# Single replacements in a nanobody designed against Cas2

The target was the CRISPR-associated endoribonuclease Cas2 from Selenomonadaceae.

Target sequence: MKYIICYDIKEDRIRSRIVKYLEDRAFRIQFSVFSCKCNNKEIKNIWQELLRITEDAKNPLLLIIPVCKACDSDILMHGKPLEEDRNVIIV

Starting nanobody, numbered sequentially along the chain: QVQLVESGGGLVQAGGSLRLSCAASGITFRLYEMAWYRQDPGKQRALVARIYRKGSTFYDDSVKGRFTISRDNAKNTVHLQMNSLKPEDTAVYYCNAFPQRTDEDYWGQGTQVTVSS

The two are predicted to dock like this:
Amino acid sequence: MKYIICYDIKEDRIRSRIVKYLEDRAFRIQFSVFSCKCNNKEIKNIWQELLRITEDAKNPLLLIIPVCKACDSDILMHGKPLEEDRNVIIV
Amino acid sequence: QVQLVESGGGLVQAGGSLRLSCAASGITFRLYEMAWYRQDPGKQRALVARIYRKGSTFYDDSVKGRFTISRDNAKNTVHLQMNSLKPEDTAVYYCNAFPQRTDEDYWGQGTQVTVSS
């Protein structure tokens, strides 16, 4: 299953921890938007870890949107995702 | 041409141990999430363990504390150390290479694990 992971977190330090956690296991689309292909148990684990990372955040928003296979093929995107192909030249 | 080749399966008594190995070729190994799946007859493949690109792991609850997944990016290998084996661990085990960016994942041919009581 594909999931869209979005967050709105004011604290730079907490946002950086989210990015570090998600870069290992997801594909970064925008600064605070990731795409993750995983199973239902994996996404529940991600949810719990994101809750832990944001425990001390002021007015946090965490959002995980499941995307079915049929819906995934209908997603409209204009522009270039933030994450580059990692097997291309390293800057 | 991408290849994933599993080895180390076999017959073992309950309480015993096995170490599964998977050798990958034809991919940039460090960019892939690696996993072990199992398949029971008539069922879909189920995730047993995953190791992410930077080395953190996820385990199915049924194997936590008994199984350990590891990767060696220098040798393009992933391993599953299977300890305290139970008869219910009997299945065909598959190596999987999984990219987040694309829809192209890769599978090995499978290795049989049989745990006798």

All structures and changes in binding described here were predicted by computation, and none was measured.

## 1. Q100Y

Replacing the nanobody's CDR3 residue Gln100 with tyrosine was predicted to be damaging. Glutamine had hydrogen-bonded to the target backbone at Arg25 and Lys37 and nestled against Ala26, Phe27 and Cys36. Tyrosine lost those bonds and lay against target Phe27, Arg86 and Asn87 in a shifted pose. Its ring probably could not fit where the slimmer amide had, and the starting design remained the incumbent.

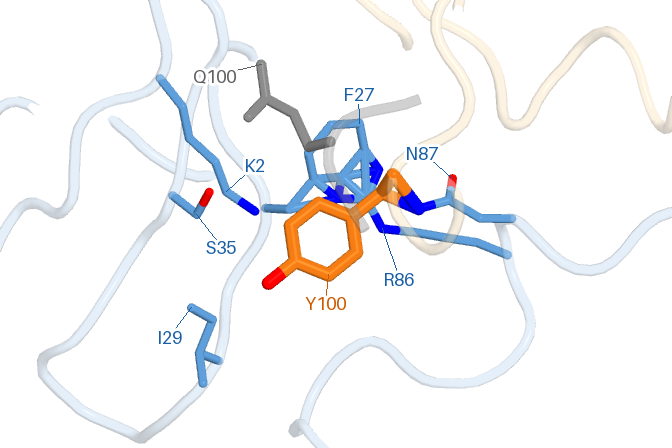
Q100Y near target Phe27, Arg86 and Asn87, with the old binder laid onto the new pose, the old side chain gray, the new one orange and target residues blue. These views use one predicted model apiece and draw its polar contacts as dashes; the text follows the consensus of the predictions, so the two can differ.

## 2. K54L

In CDR2, K54L was predicted to be tolerated, with no clear gain, so the incumbent stayed. Leucine gave up the salt bridge to target Glu23 but kept the packing and main-chain hydrogen bond with target Asp24. The charge pair apparently added little, as is common where water competes for both partners.

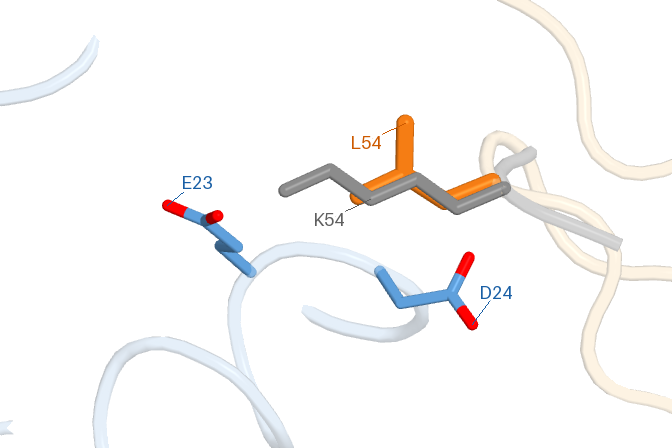
K54L beside target Glu23 and Asp24.

## 3. L31Q

The CDR1 mutant L31Q was predicted to be neutral and was not kept. Leucine had rested against target Arg86, whereas glutamine found no lasting partner. The salt bridge from binder Arg101 to target Asp85 also disappeared, suggesting that neither contact was essential in this design.

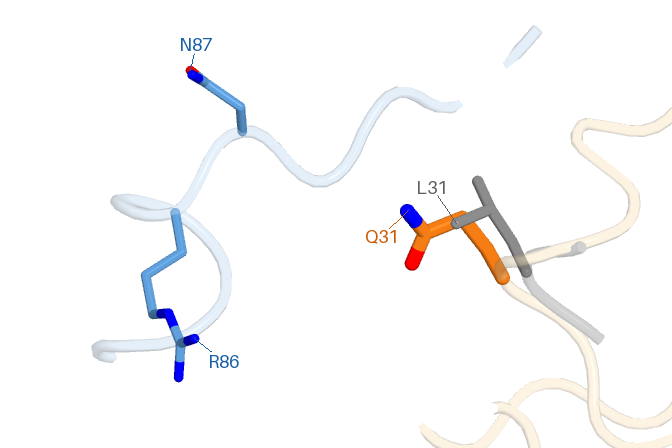
L31Q with target Arg86 and Asn87.

## 4. Q100R

Arginine in place of the binder's Gln100 was predicted to be damaging. It touched target Phe27 and formed salt bridges with Glu83 and Asp85, but glutamine's bonds to the target backbone were gone, as was the main-chain bond from binder Pro99 to target Lys37. Complementary charge seemed a poor substitute for a well-placed amide.

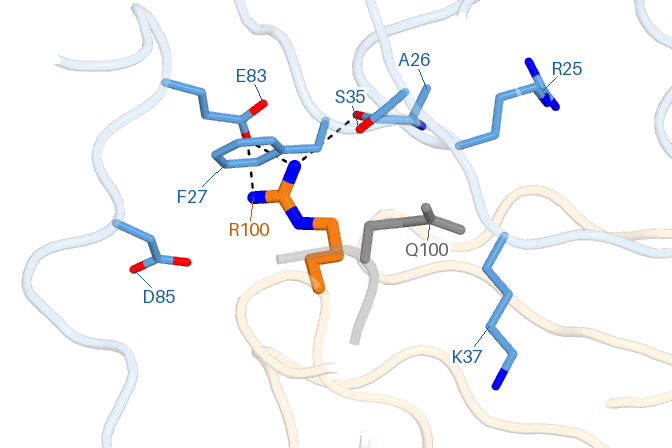
Q100R among target residues including Phe27, Lys37, Glu83 and Asp85.

## 5. Y52L

The prediction for Y52L, in CDR2, was severely damaging. Tyrosine had laid its ring against target Asp24 and Arg25 and hydrogen-bonded to target Glu42. With leucine, the nanobody could not be placed reliably on the target, so no new contacts could be read. Losing both the flat ring and its hydroxyl may have removed an anchor.

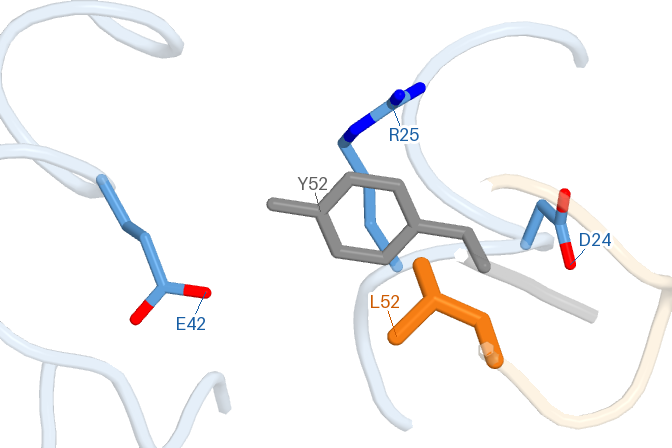
Y52L with target Asp24, Arg25 and Glu42.

## 6. F58Y

Adding a hydroxyl to the binder's CDR2 residue Phe58 was predicted to be tolerated, leaving the incumbent in place. Either ring sat against target Lys41 and Glu42, and the hydroxyl gained no hydrogen bond. Binder Leu47 and Arg101 lost their respective links to target Glu42 and Asp85 without evident cost.

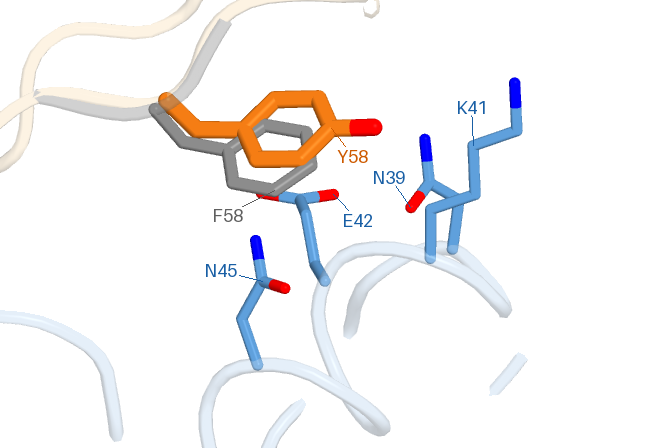
F58Y alongside target Asn39, Lys41, Glu42 and Asn45.

## 7. S56L

S56L, also in CDR2, was predicted to be damaging. Serine had hydrogen-bonded to target Asp24 and Arg25, which leucine only grazed, and binder Arg101 lost its salt bridge to target Asp85. A bulky hydrocarbon probably suited this charged patch poorly.

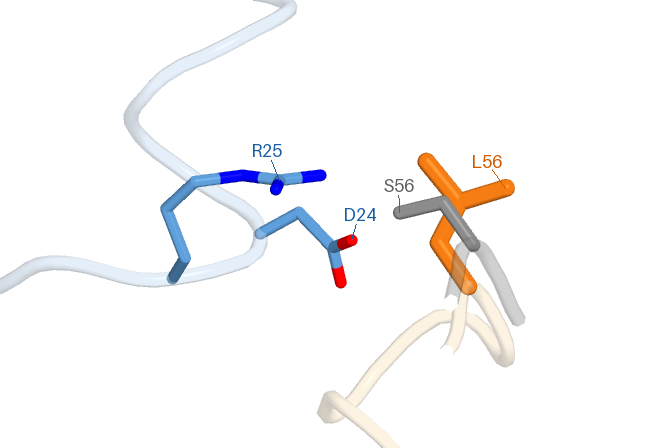
S56L next to target Asp24 and Arg25.

## 8. Q100L

The CDR3 mutant Q100L came out as damaging in the prediction. Leucine retained only the contact with target Phe27, and the main chain of binder Pro99 and Thr102 let go of target Lys37. Because leucine is close to glutamine in size, the result pointed to the amide's hydrogen bonding as something this position needed.

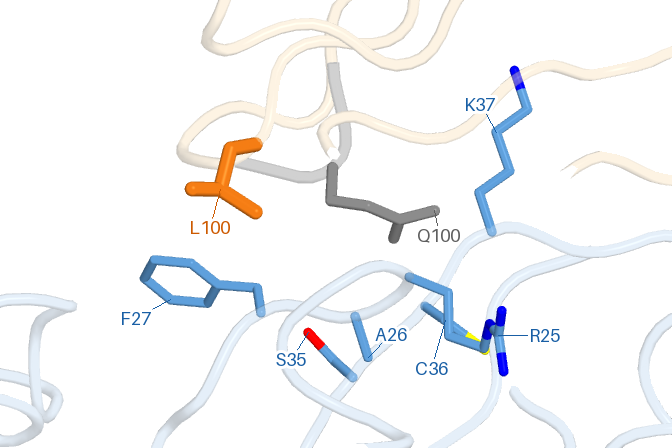
Q100L among target residues including Arg25, Phe27, Cys36 and Lys37.

## 9. Q100W

Tryptophan at binder position 100 was predicted to be damaging. The pose moved, and the new residue lay against target Lys2, Phe27, Ile29, Ser35 and Met77, with a main-chain bond to Lys2. Glutamine's hydrogen bonds vanished, along with those from binder Arg53 to target Glu23 and Asp24. The broad new packing apparently did not repay the disruption, which reached into CDR2.

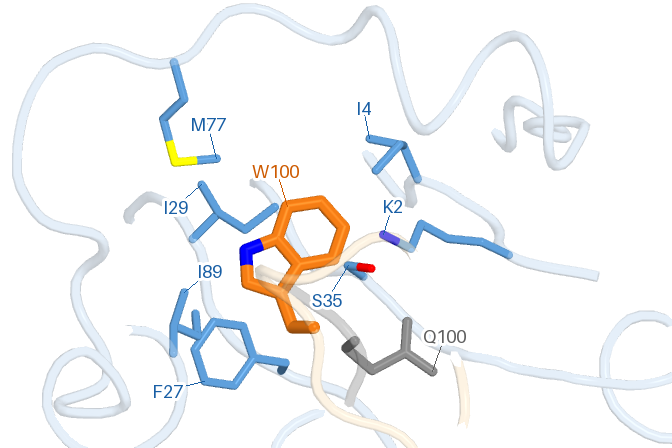
Q100W near target Lys2, Phe27, Ile29, Ser35 and Met77, with the old binder laid onto the new pose.

## 10. S56G

Removing the side chain of the binder's Ser56 was predicted to be advantageous, and S56G became the incumbent. Serine's bonds to target Asp24 and Arg25 gave way to main-chain bonds from binder Gly55 and Gly56 to Asp24. Elsewhere, binder Gln100 gained a main-chain bond to target Lys37, while binder Arg53 lost a bond to the backbone of target Asp24.

Glycine can adopt backbone angles that other residues resist, and it may have let the CDR2 turn point its NH groups toward the aspartate. That reading would also fit the poor result with leucine.

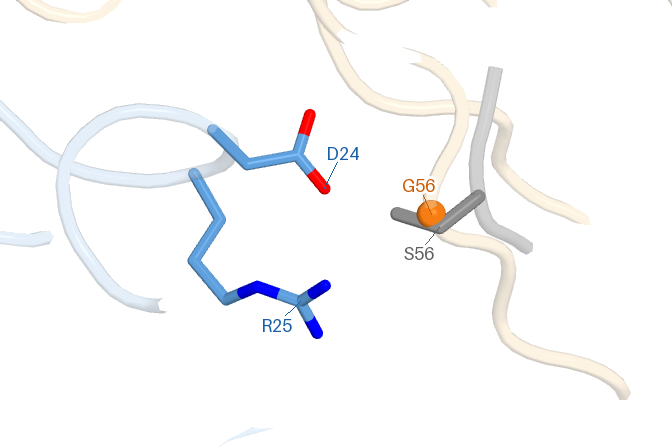
S56G next to target Asp24 and Arg25.

## 11. K54L

On the S56G background, K54L was predicted to be tolerated and was not adopted. Leucine traded the salt bridge with target Glu23 for simple packing and preserved the main-chain bond to target Asp24. As before, the backbone at this position seemed more important than the charge.

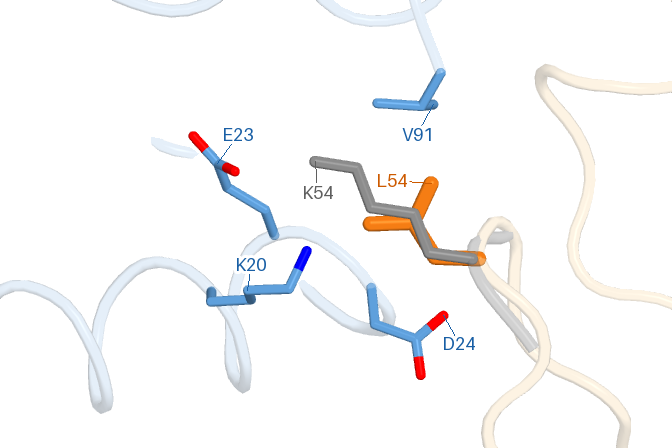
K54L with target Lys20, Glu23, Asp24 and Val91.

## 12. R101L

A neutral outcome was predicted for R101L in CDR3, so S56G remained the incumbent. Leucine lost arginine's salt bridge to target Asp85 but stayed against target Phe27 and reached Ile89, which binder Leu31 now touched too. The added hydrophobic contact may have offset both that loss and a broken salt bridge between binder Asp103 and target Lys37.

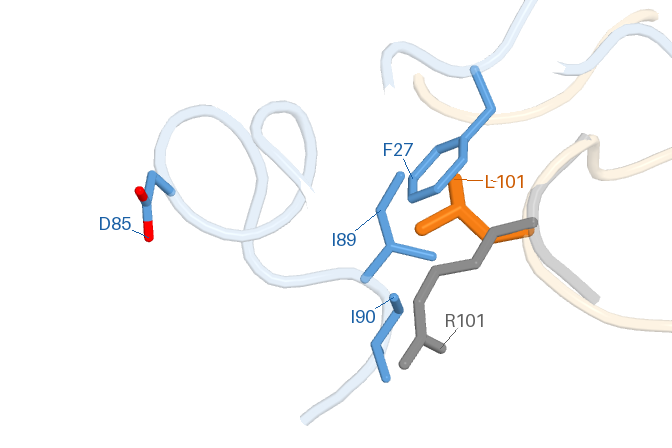
R101L near target Phe27, Asp85, Ile89 and Ile90.

## 13. G55S

Serine in place of the binder's Gly55 was predicted to be tolerated, without displacing the incumbent. The main-chain bond to target Asp24 survived, although binder Leu47 drew away from target Glu42. This part of the CDR2 turn appeared to have room for a small side chain.

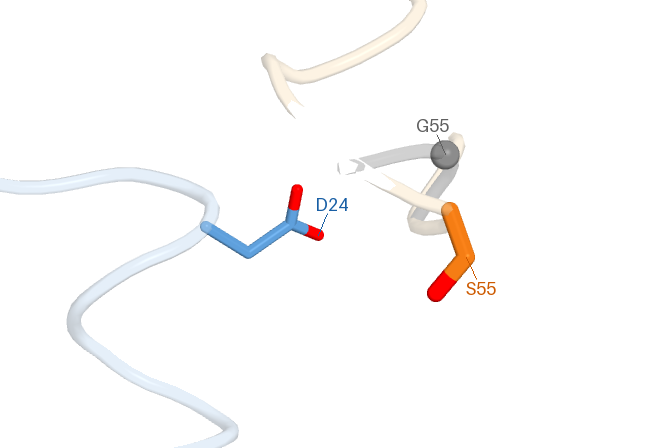
G55S beside target Asp24.

## 14. R50K

The conservative CDR2 replacement R50K was predicted to be neutral, and arginine was retained. Lysine reproduced both the packing and the salt bridge with target Glu42, suggesting that either long, positive side chain could serve.

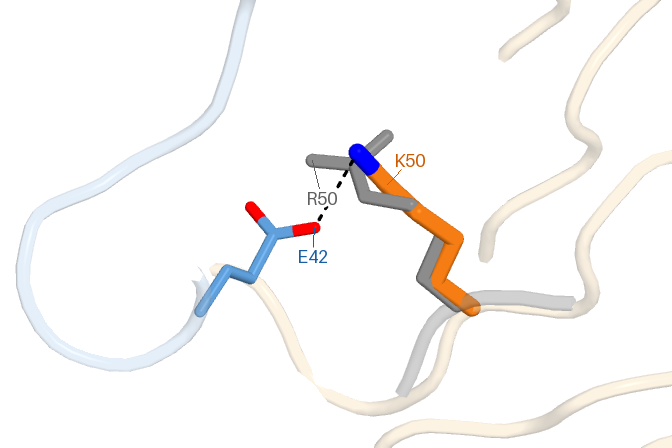
R50K with target Glu42.

## 15. P99K

In CDR3, P99K was predicted to be advantageous, making S56G/P99K the incumbent. Proline had only brushed target Lys37, whereas lysine formed a salt bridge with target Asp85. CDR1 also engaged the same target loop: binder Arg30 bonded to the backbone of target Val88 and lay against Ile90, and binder Leu31 met target Asp85.

In exchange, binder Gln100 lost its hold on target Arg25 and its main-chain bond to target Lys37. The benefit could have come from the new charge, from releasing proline's constraint on the loop, or from both.

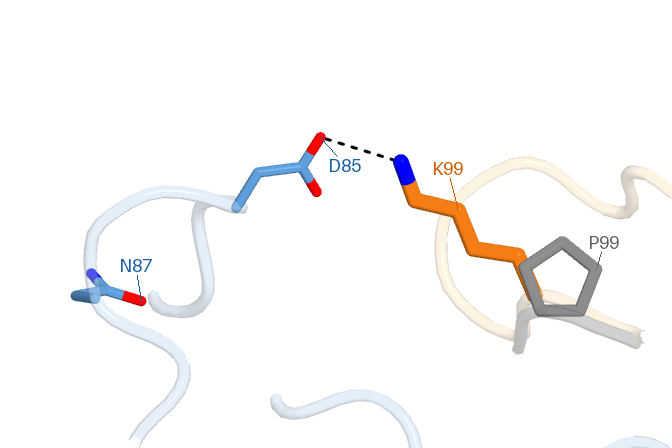
P99K near target Asp85 and Asn87.

## 16. F58R

Changing the binder's Phe58 to arginine was predicted to be damaging. Arginine touched the same target residues, Lys41, Glu42 and Asn45, but the nanobody's framework lost the contact from Leu47 to target Glu42 and the salt bridge from Asp60 to target Lys41. Since tyrosine had been tolerated earlier, this helix surface probably preferred an aromatic ring to a flexible cation placed beside its own lysine.

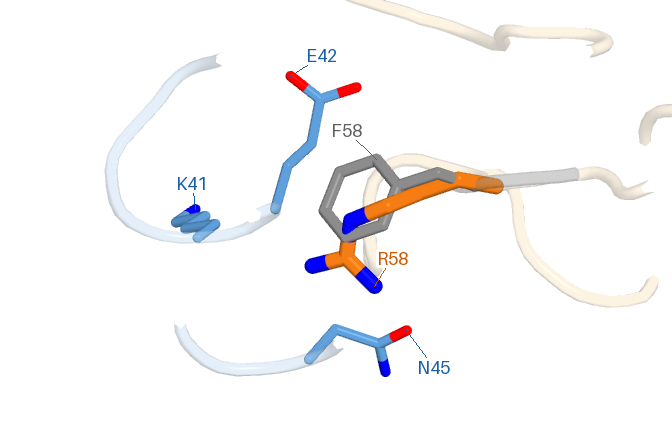
F58R alongside target Lys41, Glu42 and Asn45.

## 17. R53G

The CDR2 mutant R53G was predicted to be damaging. Arginine had bonded to the target backbone at Glu23 and Ala26, paired with target Glu83 and held target Asp24 through its main chain. Glycine kept only a glancing contact with Asp24, and binder Tyr52 lost its bond to target Glu42. The long side chain seemed to help position the surrounding loop.

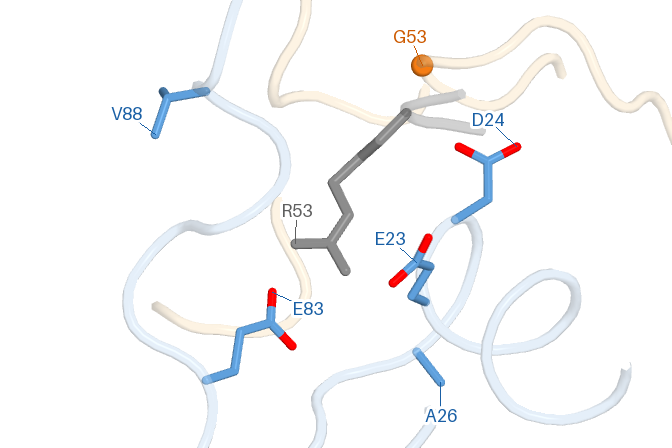
R53G with target Glu23, Asp24, Ala26, Glu83 and Val88.

## 18. Y52W

For tryptophan at the binder's Tyr52, the predicted effect was damaging. The larger ring still covered target Asp24 and Arg25 but made no hydrogen bond to target Glu42, and the CDR1 contacts gained with P99K fell away. Set beside the more severe Y52L result, this suggested that an aromatic face did part of the job, while tyrosine's shape and hydroxyl completed it.

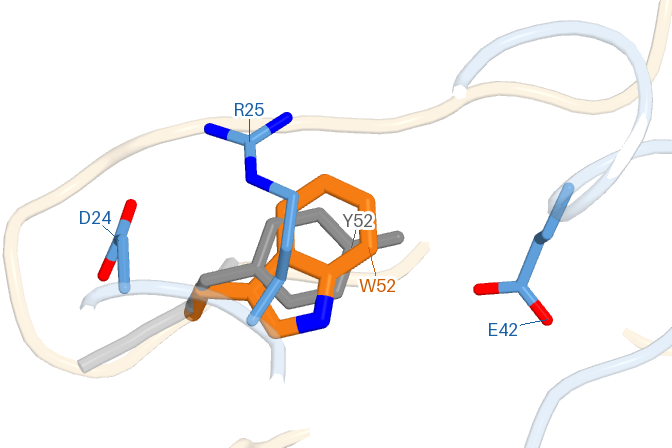
Y52W with target Asp24, Arg25 and Glu42.

## 19. R101L

Made on the S56G/P99K incumbent, R101L was predicted to be damaging. Leucine touched target Phe27 and Asp85 but could not form arginine's salt bridge. Binder Arg30 also released target Val88 and Ile90, and binder Leu31 left target Asp85.

The same replacement had been neutral before P99K, when leucine reached target Ile89. Here that compensation was absent, and arginine may have been supporting the newly engaged CDR1. Tolerance on one background did not carry over to the next.

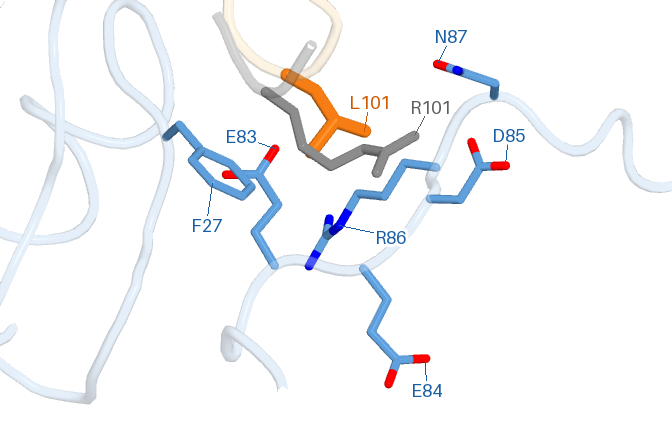
R101L near target Phe27 and the stretch from Glu83 to Asn87.

## The final design and what Cas2 asked of it

The best design was S56G/P99K, which had a confidently modelled interface and was predicted to be strongly advantageous relative to the start.

Final sequence: QVQLVESGGGLVQAGGSLRLSCAASGITFRLYEMAWYRQDPGKQRALVARIYRKGGTFYDDSVKGRFTISRDNAKNTVHLQMNSLKPEDTAVYYCNAFKQRTDEDYWGQGTQVTVSS

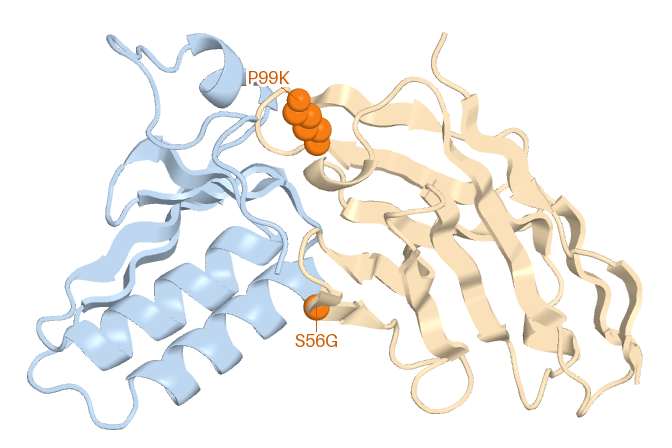
The final complex, with the target pale blue, the binder pale orange and the S56G/P99K replacements as orange spheres.

The predictions favored a CDR2 turn that offered backbone hydrogen bonds to target Asp24, with glycine at binder position 56. Beside it, they favored Tyr52, spanning target Asp24, Arg25 and Glu42, and Arg53, reaching the target backbone and Glu83. The target helix bearing Lys41 and Glu42 was suited by phenylalanine or tyrosine at binder position 58 and by arginine or lysine at 50. Binder positions 31, 54 and 55 accepted the replacements tried, though only before P99K was introduced.

In CDR3, the predictions favored Gln100 for its bonding to the target backbone, flanked by positive side chains at 99 and 101 that paired with target Asp85. They disfavored aromatic residues, leucine or arginine at binder position 100, leucine or tryptophan at 52, glycine at 53, leucine at 56, arginine at 58 and, once Lys99 was present, leucine at 101. On this largely polar surface, modelled binding benefited more from well-placed hydrogen bonds and charges than from added hydrophobic bulk.